The target was a DUF5626 domain-containing protein from Lactobacillus crispatus.

Target sequence: MKRTLILLTSAIMSVSSITLINEKSYPTEVIATTTWKKGMPKRLIGNWRHRPDTLEIRKNSVYVMPDNGAAVSKTKRIISRRIKRNQYQYKVFWREGGSYTGKITIKHTKKGMYAVFEGTSYKKMRN

Starting nanobody binder, numbered sequentially along the chain: QVQLQESGGGLVQSGGSLRLSCAASRNISSFWAMGWYRQAPGNQRELVASIFRSGLKLYVDSVKGRFTISRDIAENTVYLQMNSLNPEDTAVYYCKGEIAGRGGLVEYWGKGTQVTVSS

Computed backbone of the complex, before any changes:
């Protein structure tokens, strides 16, 4: 398990520009500002509403659905990373092939917590 | 009955452009989502772009910045403007429409239009 994860991350993260998180690479070069993780971040998980759409975020799916609709995700896998204090980047890979890279920004307001997805603000629904 | 008819496919040189049209037999504002899919020989049919009833648009990574999905409600037509085409875009392109029905979304598909990009 750890070896498999290391192989995936090290192959991608050998690029050079910045720096250093891996303690074991002292005195060797250390790289990478952010690390991709499996699945969606816990902070984003839930249902987010902008009528008539619901943005449904789960560990292994991101889905836009109508109010009274249901859908089956064909997601093969998701990876994500935090790129700013309140902003996440994620990549969805589908079983049919292809991928989508998106960004979600969290905003806190007096009316509640919102996720900004593709330029639209979705309000966090009650659990 | 819902019918979707694609047009605008053809042969184009690498770097060229094409505009696909998908005409619907019903008011396209009634669709939850409409989109373009493509299938190259030996591959599964894959998403290219979607436009939702709300106006939200999604593009897969391989076409972002090159393709634009749009719609004209008065013409009952969804478009796919394809720029900077390369041979890997060669496929049959299908229009899909989704309507909310009992028990979920009902899918409708066009017959497809061939796009061939030569180098």
């Amino acid at each position: 398990m750890k070896r498999t994860l290391i192989l995936l991350t090290s192959a991608i993260m050998s690029v050079s520009s910045i720096t250093l998180i891996n303690e074991k690479s002292y005195p060797t070069e250390v790289i990478a500002t952010t690390t991709w993780k499996k699945g969606m971040p816990k902070r984003l998980i839930g249902n987010w509403r902008h009528r008539p759409d619901t943005l449904e975020i789960r560990k292994n799916s991101v889905y836009v659905m109508p109010d009274n609709g249901a859908a089956v995700s064909k997601t093969k896998r998701i990876i994500s990373r935090r790129i700013k204090r309140n902003q996440y980047q994620y990549k969805v890979f589908w079983r049919e092939g292809g991928s989508y890279t998106g960004k979600i920004t969290i905003k806190h307001t007096k009316k509640g917590m919102y996720a900004v997805f593709e330029g639209t603000s979705y309000k966090k629904m009650r659990n | 009955q819902v019918q979707l008819q694609e047009s605008g496919g053809g042969l184009v040189q690498s770097g060229g452009s094409l505009r696909l049209s998908c005409a619907a037999s019903r008011n396209i504002s009634s669709f939850w989502a409409m989109g373009w899919y493509r299938q190259a020989p030996g591959n599964q049919r894959e998403l290219v772009a979607s436009i939702f009833r709300s106006g939200l648009k999604l593009y897969v990574d391989s076409v972002k910045g090159r393709f634009t999905i749009s719609r004209d409600i008065a013409e009952n037509t969804v478009y796919l403007q394809m720029n900077s085409l390369n041979p890997e875009d060669t496929a049959v392109y299908y229009c899909k429409g989704e309507i909310a029905g009992r028990g979920g979304l009902v899918e409708y598909w066009g017959k497809g239009t061939q796009v061939t990009v030569s180098s």

All structures and outcomes described here were predicted by computation, and none rests on a binding measurement.

The first trial put valine in place of Phe52 and phenylalanine in place of Tyr59, both in the binder's CDR2. Phe52 had rested against target Val64, while Tyr59 had only grazed target Tyr100. The pair was predicted to be very harmful, and the starting design remained the baseline. No reliable binding pose emerged, so contacts could not explain the result or separate the two substitutions.

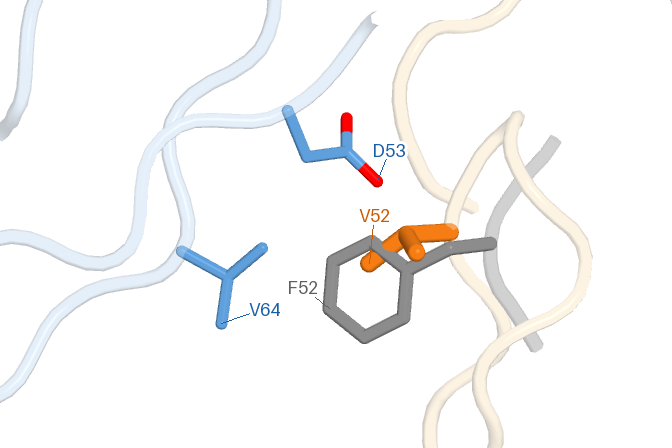
Valine in place of binder Phe52 is shown with target Asp53 and Val64, with the old side chain in gray, the new one in orange and target residues in blue. These views use one predicted model apiece and draw its polar contacts as dashes; the text follows the consensus of the predictions, so the two can differ.

Trial 2 introduced tyrosine in place of Lys57 and arginine in place of Tyr59. These CDR2 residues had made only marginal contact with target Glu118 and Tyr100, respectively. The prediction was strongly harmful, and the baseline stood. Again the binder could not be placed with confidence. Since little direct contact was at stake, the substitutions may have disturbed the shape of CDR2.

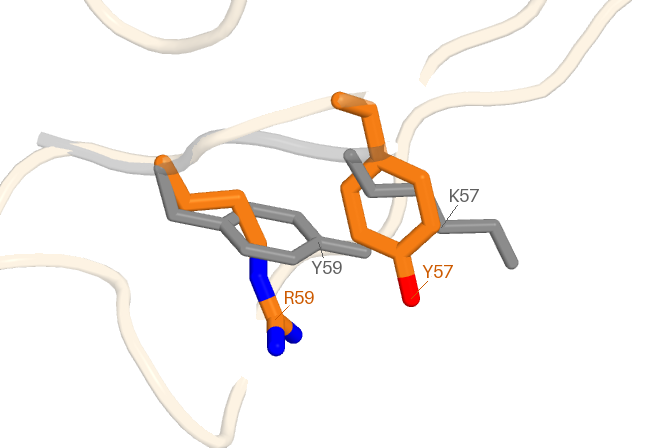
Arginine in place of binder Tyr59 and tyrosine in place of Lys57 are shown, with no target residue near enough to draw.

In trial 3, the binder carried tyrosine in place of Trp32 in CDR1 and isoleucine in place of Lys57. Trp32 had covered target Pro52, Asp53, Val64, Met65 and Pro66, whereas Lys57 had just brushed Glu118. This combination was predicted to be harmful and was dropped. Tyr32 formed a hydrogen bond to target Asp53 but no longer reached Pro52 or Val64, and Ile57 stayed peripheral. The smaller ring may have given up more nonpolar surface than the bond repaid, although its effect was not isolated.

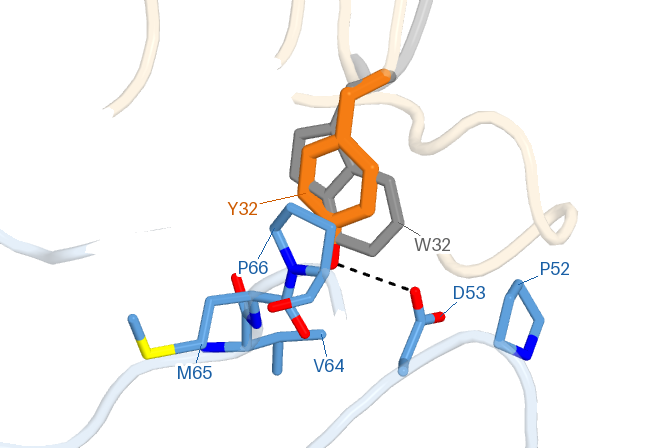
Tyrosine in place of binder Trp32 is shown with target Pro52, Asp53, Val64, Met65 and Pro66.

Trial 4 combined isoleucine in place of Phe52 with valine in place of Leu58. In the baseline, these CDR2 residues lay against target Val64 and against Tyr100, Phe117 and Glu118, respectively. The predicted effect was harmful, so neither was kept. In a shifted pose, Ile52 scarcely reached target Asp53 and Val64, and Val58 retained only Tyr100. Binder Arg53 and Trp32 gained polar contacts with target Asp53, while Ser54 lost its own. Thinner hydrophobic packing probably outweighed the gains.

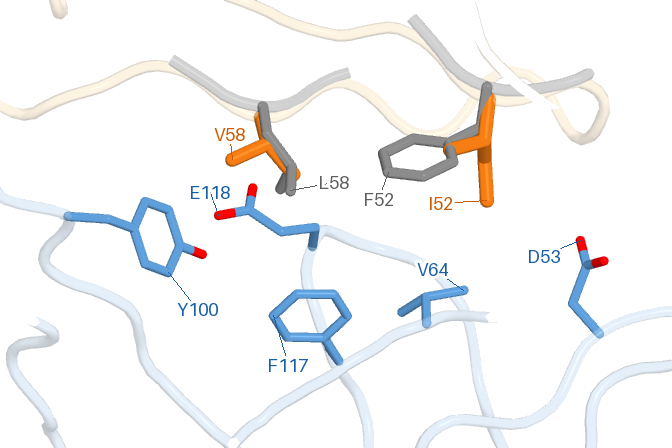
Valine in place of binder Leu58 and isoleucine in place of Phe52 are shown with target Asp53, Val64, Tyr100, Phe117 and Glu118.

Trial 5 put methionine in place of Ala33 in CDR1 and isoleucine in place of Leu58. Ala33 had no consistent target contact, and Leu58 had met target Tyr100, Phe117 and Glu118. Together the substitutions were predicted to be helpful, and both entered the baseline. Ile58 kept all three partners, while Met33 still made no lasting contact. Elsewhere, binder Glu46 gained a hydrogen bond to the backbone of target Gly98, and Trp32 lost its packing against target Asp53. Isoleucine, one carbon larger than valine, seemed big enough to span this patch, but the contacts did not reveal which substitution brought the benefit.

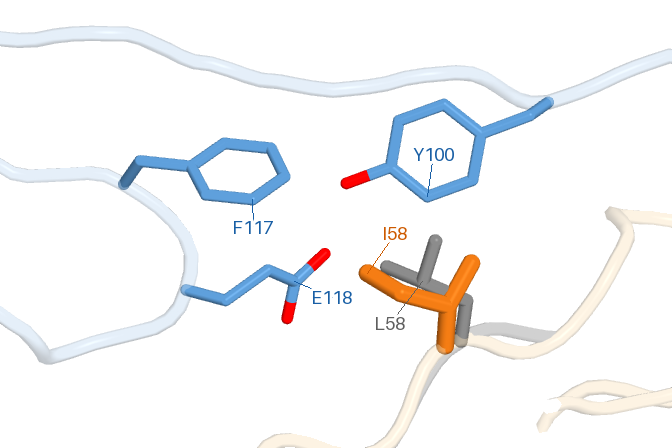
Isoleucine in place of binder Leu58 is shown with target Tyr100, Phe117 and Glu118.

Trial 6 tested tyrosine in place of Phe52, whose ring sat against target Val64. The substitution was predicted to be harmless but offered no clear gain, leaving the baseline unchanged. Tyr52 preserved the Val64 contact, although the bond from binder Glu46 to target Gly98 disappeared. The shared aromatic ring apparently did the same job with or without a hydroxyl.

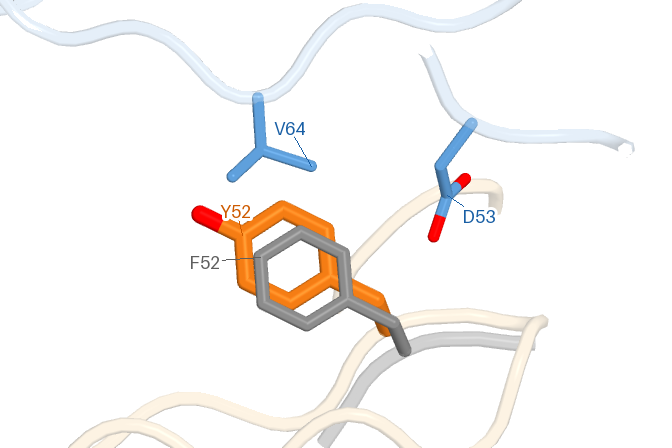
Tyrosine in place of binder Phe52 is shown with target Asp53 and Val64.

In trial 7, CDR3 received aspartate in place of Ala100, which had lightly touched target Pro66 and Asn68. Predicted to be helpful, this substitution was carried forward. Asp100 made fuller contact with Pro66. The longer side chain probably fitted this target loop better, though it showed no steady hydrogen bond to the loop in this model.

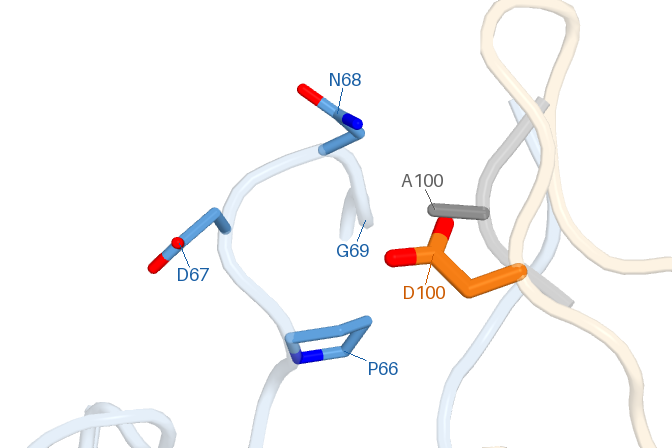
Aspartate in place of binder Ala100 is shown with target Pro66, Asp67, Asn68 and Gly69.

Trial 8 put leucine in place of Phe52, the binder's ring against target Val64. It was predicted to be harmful and was not retained. Leu52 still reached Val64, but the pose moved, separating binder Leu47, Leu56 and Ile58 from target Trp94, Val64 and Glu118, respectively. Set beside the tyrosine result, this suggested that a flat aromatic ring supported the binder's orientation in a way that a branched aliphatic group did not.

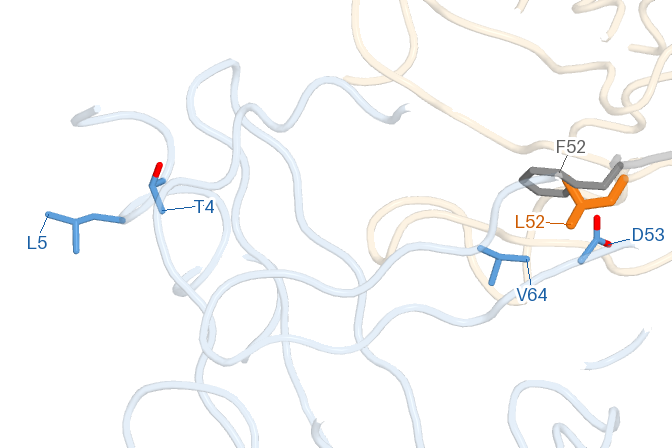
Leucine in place of binder Phe52 is shown with target Thr4, Leu5, Asp53 and Val64.

Trial 9 repeated tyrosine in place of Phe52, now in the baseline containing Asp100, where the phenylalanine still contacted target Val64. The prediction was again harmless, with no real advantage, and phenylalanine stayed. Tyr52 held the same contact, supporting the inference that the ring was what mattered.

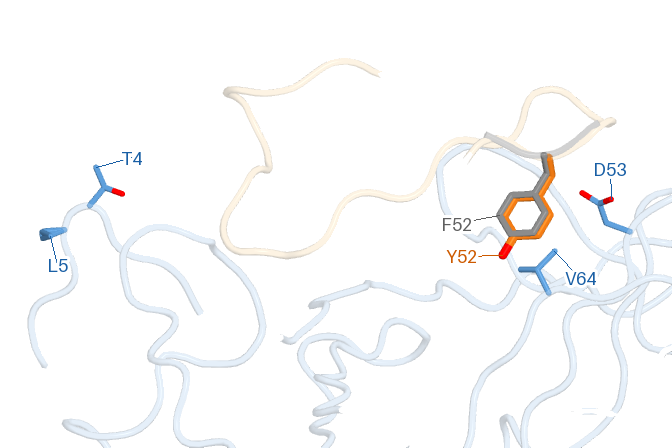
Tyrosine in place of binder Phe52 is shown with target Thr4, Leu5, Asp53 and Val64.

Trial 10 introduced isoleucine in place of Leu56 and leucine in place of Ile58 in CDR2. Both old residues had contacted target Phe117 and Glu118, with Leu56 also reaching Val64 and Ile58 reaching Tyr100. The exchange was predicted to be harmless and did not displace the baseline. Ile56 traded Val64 for target Thr120 and Tyr122, while position 58 kept its partners. Binder Asp100 and Leu105 gained contacts with target Asn68 and Gly69, but binder Ser54 lost its bond to target Asp53, and Lys64 its packing against target Tyr100. These gains and losses may have roughly cancelled.

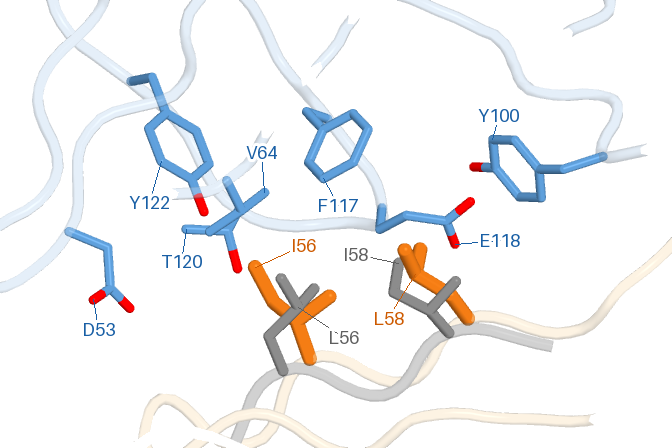
Isoleucine in place of binder Leu56 and leucine in place of Ile58 are shown with target Asp53, Val64, Tyr100, Phe117, Glu118, Thr120 and Tyr122.

Trial 11 tested alanine in place of Ser54, a CDR2 residue that had hydrogen-bonded to target Asp53. The predicted effect was harmful, and serine was kept. Ala54 only skimmed target Pro52 and Asp53. Because the substitution removed just a hydroxyl group, the missing hydrogen bond was the likely cause.

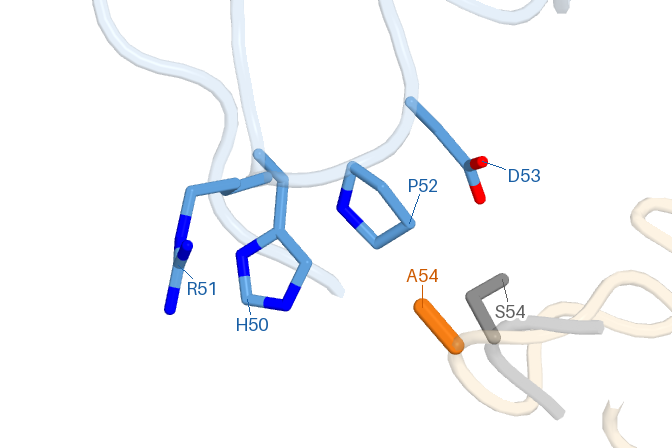
Alanine in place of binder Ser54 is shown with target His50, Arg51, Pro52 and Asp53.

Trial 12 paired serine in place of Leu56 with arginine in place of Gly101 in CDR3. Leu56 had lain against target Val64, Phe117 and Glu118, while Gly101 had no regular partner. The pair was predicted to be helpful and defined a new baseline. In a shifted pose, Ser56 hydrogen-bonded to target Thr120 and the Glu118 backbone, and Arg101 used its own backbone to bond with target Asn68. Binder Arg53 met target Pro52 and formed a salt bridge with Asp53, while binder Ser54 switched its hydrogen bond from Asp53 to Thr120. Binder Gln44 and Ile58 lost contact with target Glu96 and Phe117, respectively. The new polar network plausibly outweighed the lost packing, but neither substitution could be credited alone.

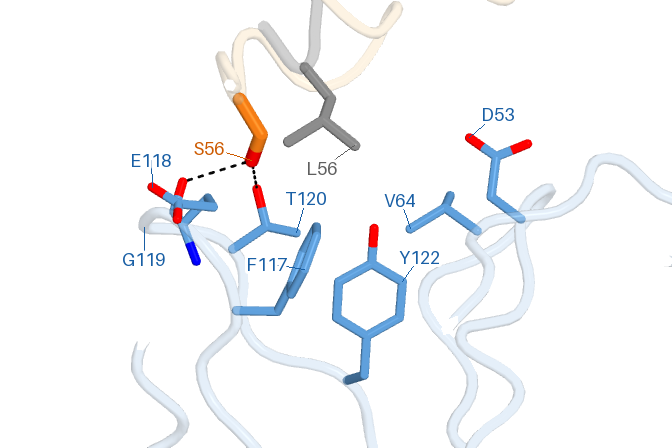
Serine in place of binder Leu56 is shown with target Asp53, Val64, Phe117, Glu118, Gly119, Thr120 and Tyr122.

Trial 13 put aspartate in place of Ser54, which now sat against target Thr120 and hydrogen-bonded to it. This was predicted to be very harmful and was discarded. No dependable pose was obtained, so any explanation remained tentative. A carboxylate cannot donate a hydrogen bond as a hydroxyl does, and its charge may have been repelled by target Asp53 nearby. Both replacements tried here pointed to a preference for a small, neutral hydrogen-bonding group.

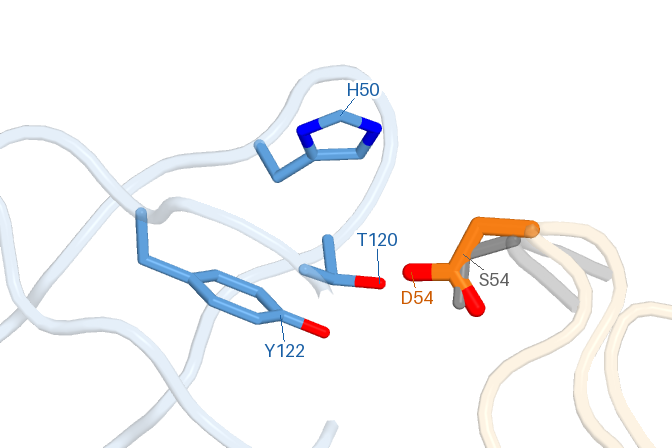
Aspartate in place of binder Ser54 is shown with target His50, Thr120 and Tyr122, with the variant laid onto the earlier design's pose.

In trial 14, the binder had phenylalanine in place of Trp32 and threonine in place of Ser56. Trp32 had covered target Val64, Met65 and Pro66, and Ser56 had bonded to target Thr120 and the Glu118 backbone. A harmful effect was predicted, and the baseline stood. Phe32 kept those three partners and added Asp53, while Thr56 reached Phe117 and held Thr120 but lost the backbone bond. The pose also moved, breaking the bonds from binder Ser54 to target Thr120 and from binder Asp100 to the target Asp67 backbone. The cost seemed to lie in this weakened network, which either substitution could have disturbed.

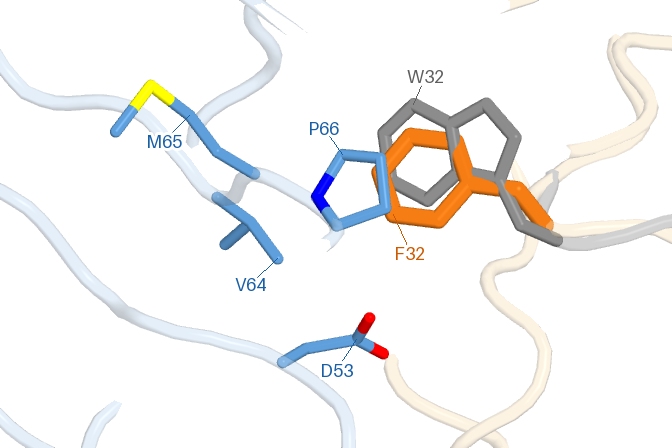
Phenylalanine in place of binder Trp32 is shown with target Asp53, Val64, Met65 and Pro66, with the old binder laid onto the new pose.

Trial 15 introduced aspartate in place of Arg102 and alanine in place of Gly104, two CDR3 residues that had only brushed target Asn68. They were predicted to be harmful together and were not adopted. Neither new residue contacted the target consistently. Binder Arg53 gained packing against target Asp53, but binder Ser54 and Asp100 again lost their bonds to target Thr120 and Asp67. The effect was probably indirect, perhaps through the reversed charge or the reduced flexibility of CDR3.

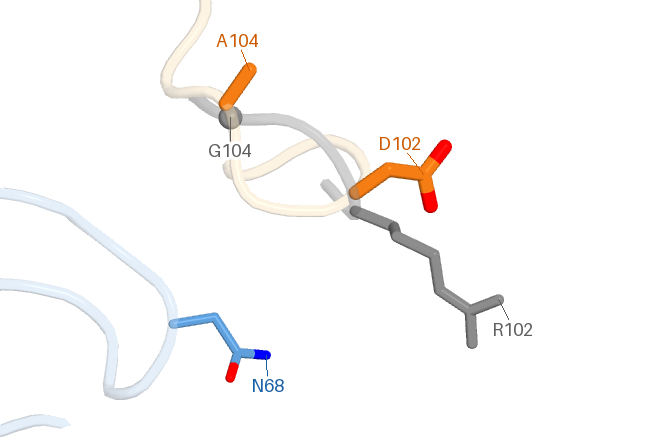
Aspartate in place of binder Arg102 and alanine in place of Gly104 are shown with target Asn68.

Trial 16 combined isoleucine in place of Tyr59 with tryptophan in place of Asp100. Tyr59 had grazed target Tyr100. Binder Asp100 by now rested against target Pro66 and Asn68, with hydrogen bonds to the Asn68 side chain and the backbones of Asp67 and Asn68. The prediction was very harmful, and both substitutions were rejected. Ile59 remained marginal, while Trp100 lay against target Pro66, Gly69 and Ala70 without any of those bonds. In the altered pose, binder Phe52, Arg53 and Ser54 lost interactions with target Val64, Pro52 and Thr120, respectively. A bulky ring probably suited this polar loop poorly, but the loss of Tyr59 may also have contributed, since every variant lacking it fared badly.

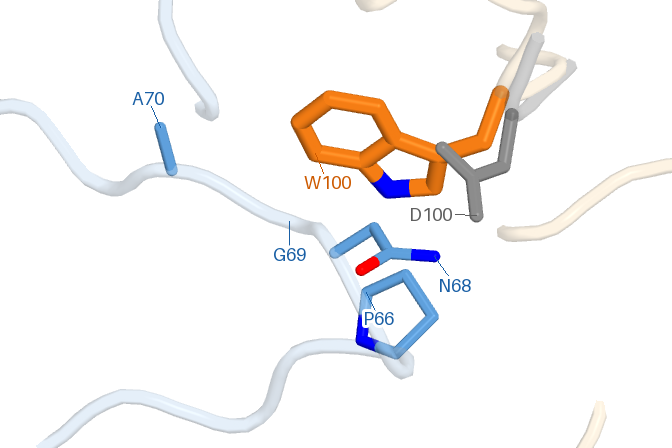
Tryptophan in place of binder Asp100 is shown with target Pro66, Asn68, Gly69 and Ala70, with the old binder laid onto the new pose.

The best design overall was the baseline from trial 12, which was predicted to be far better than the start and had a confidently modelled interface. It carried methionine in place of Ala33, serine in place of Leu56, isoleucine in place of Leu58, aspartate in place of Ala100 and arginine in place of Gly101.

Final sequence: QVQLQESGGGLVQSGGSLRLSCAASRNISSFWMMGWYRQAPGNQRELVASIFRSGSKIYVDSVKGRFTISRDIAENTVYLQMNSLNPEDTAVYYCKGEIDRRGGLVEYWGKGTQVTVSS

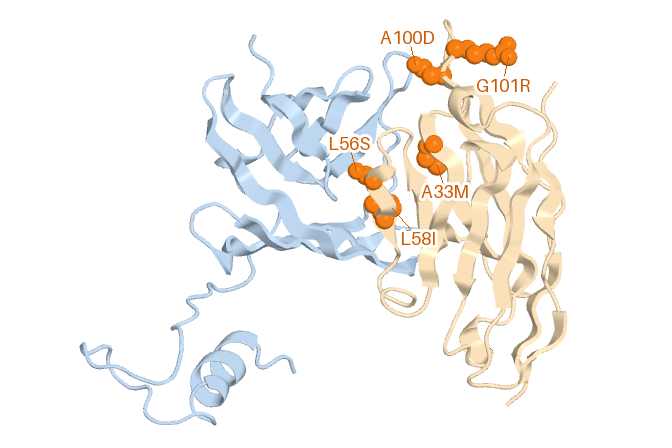
The whole final complex is shown with the target in pale blue, the binder in pale orange and the side chains that differ from the start as orange spheres.

Against this target, the predictions favored hydrophobic packing combined with well-placed hydrogen bonds. The packing came from tryptophan at binder position 32 over target Val64 to Pro66, phenylalanine or tyrosine at 52 against Val64, and isoleucine or leucine at 58 against Tyr100 and Glu118. The favored polar groups were serines at binder positions 54 and 56 facing target Thr120, arginine at 53 opposite target Asp53, and aspartate at 100, joined by the backbone of residue 101, along the target's Pro66 to Asn68 loop. In the binder framework, Val60 met target Trp94, while Asp61 and Lys64 bonded to the target strand from Ser99 to Thr101, although these positions, like 53, were never varied.

Single substitutions argued against leucine at binder position 52 and against alanine or aspartate at 54. With less certainty, because they came in pairs, the predictions also disfavored other aliphatic residues at 52, smaller rings at 32, threonine at 56, valine at 58 and tryptophan at 100. The same caution applied to replacing binder Lys57, Tyr59, Arg102 or Gly104, where slight contact with the target did not guarantee freedom to change.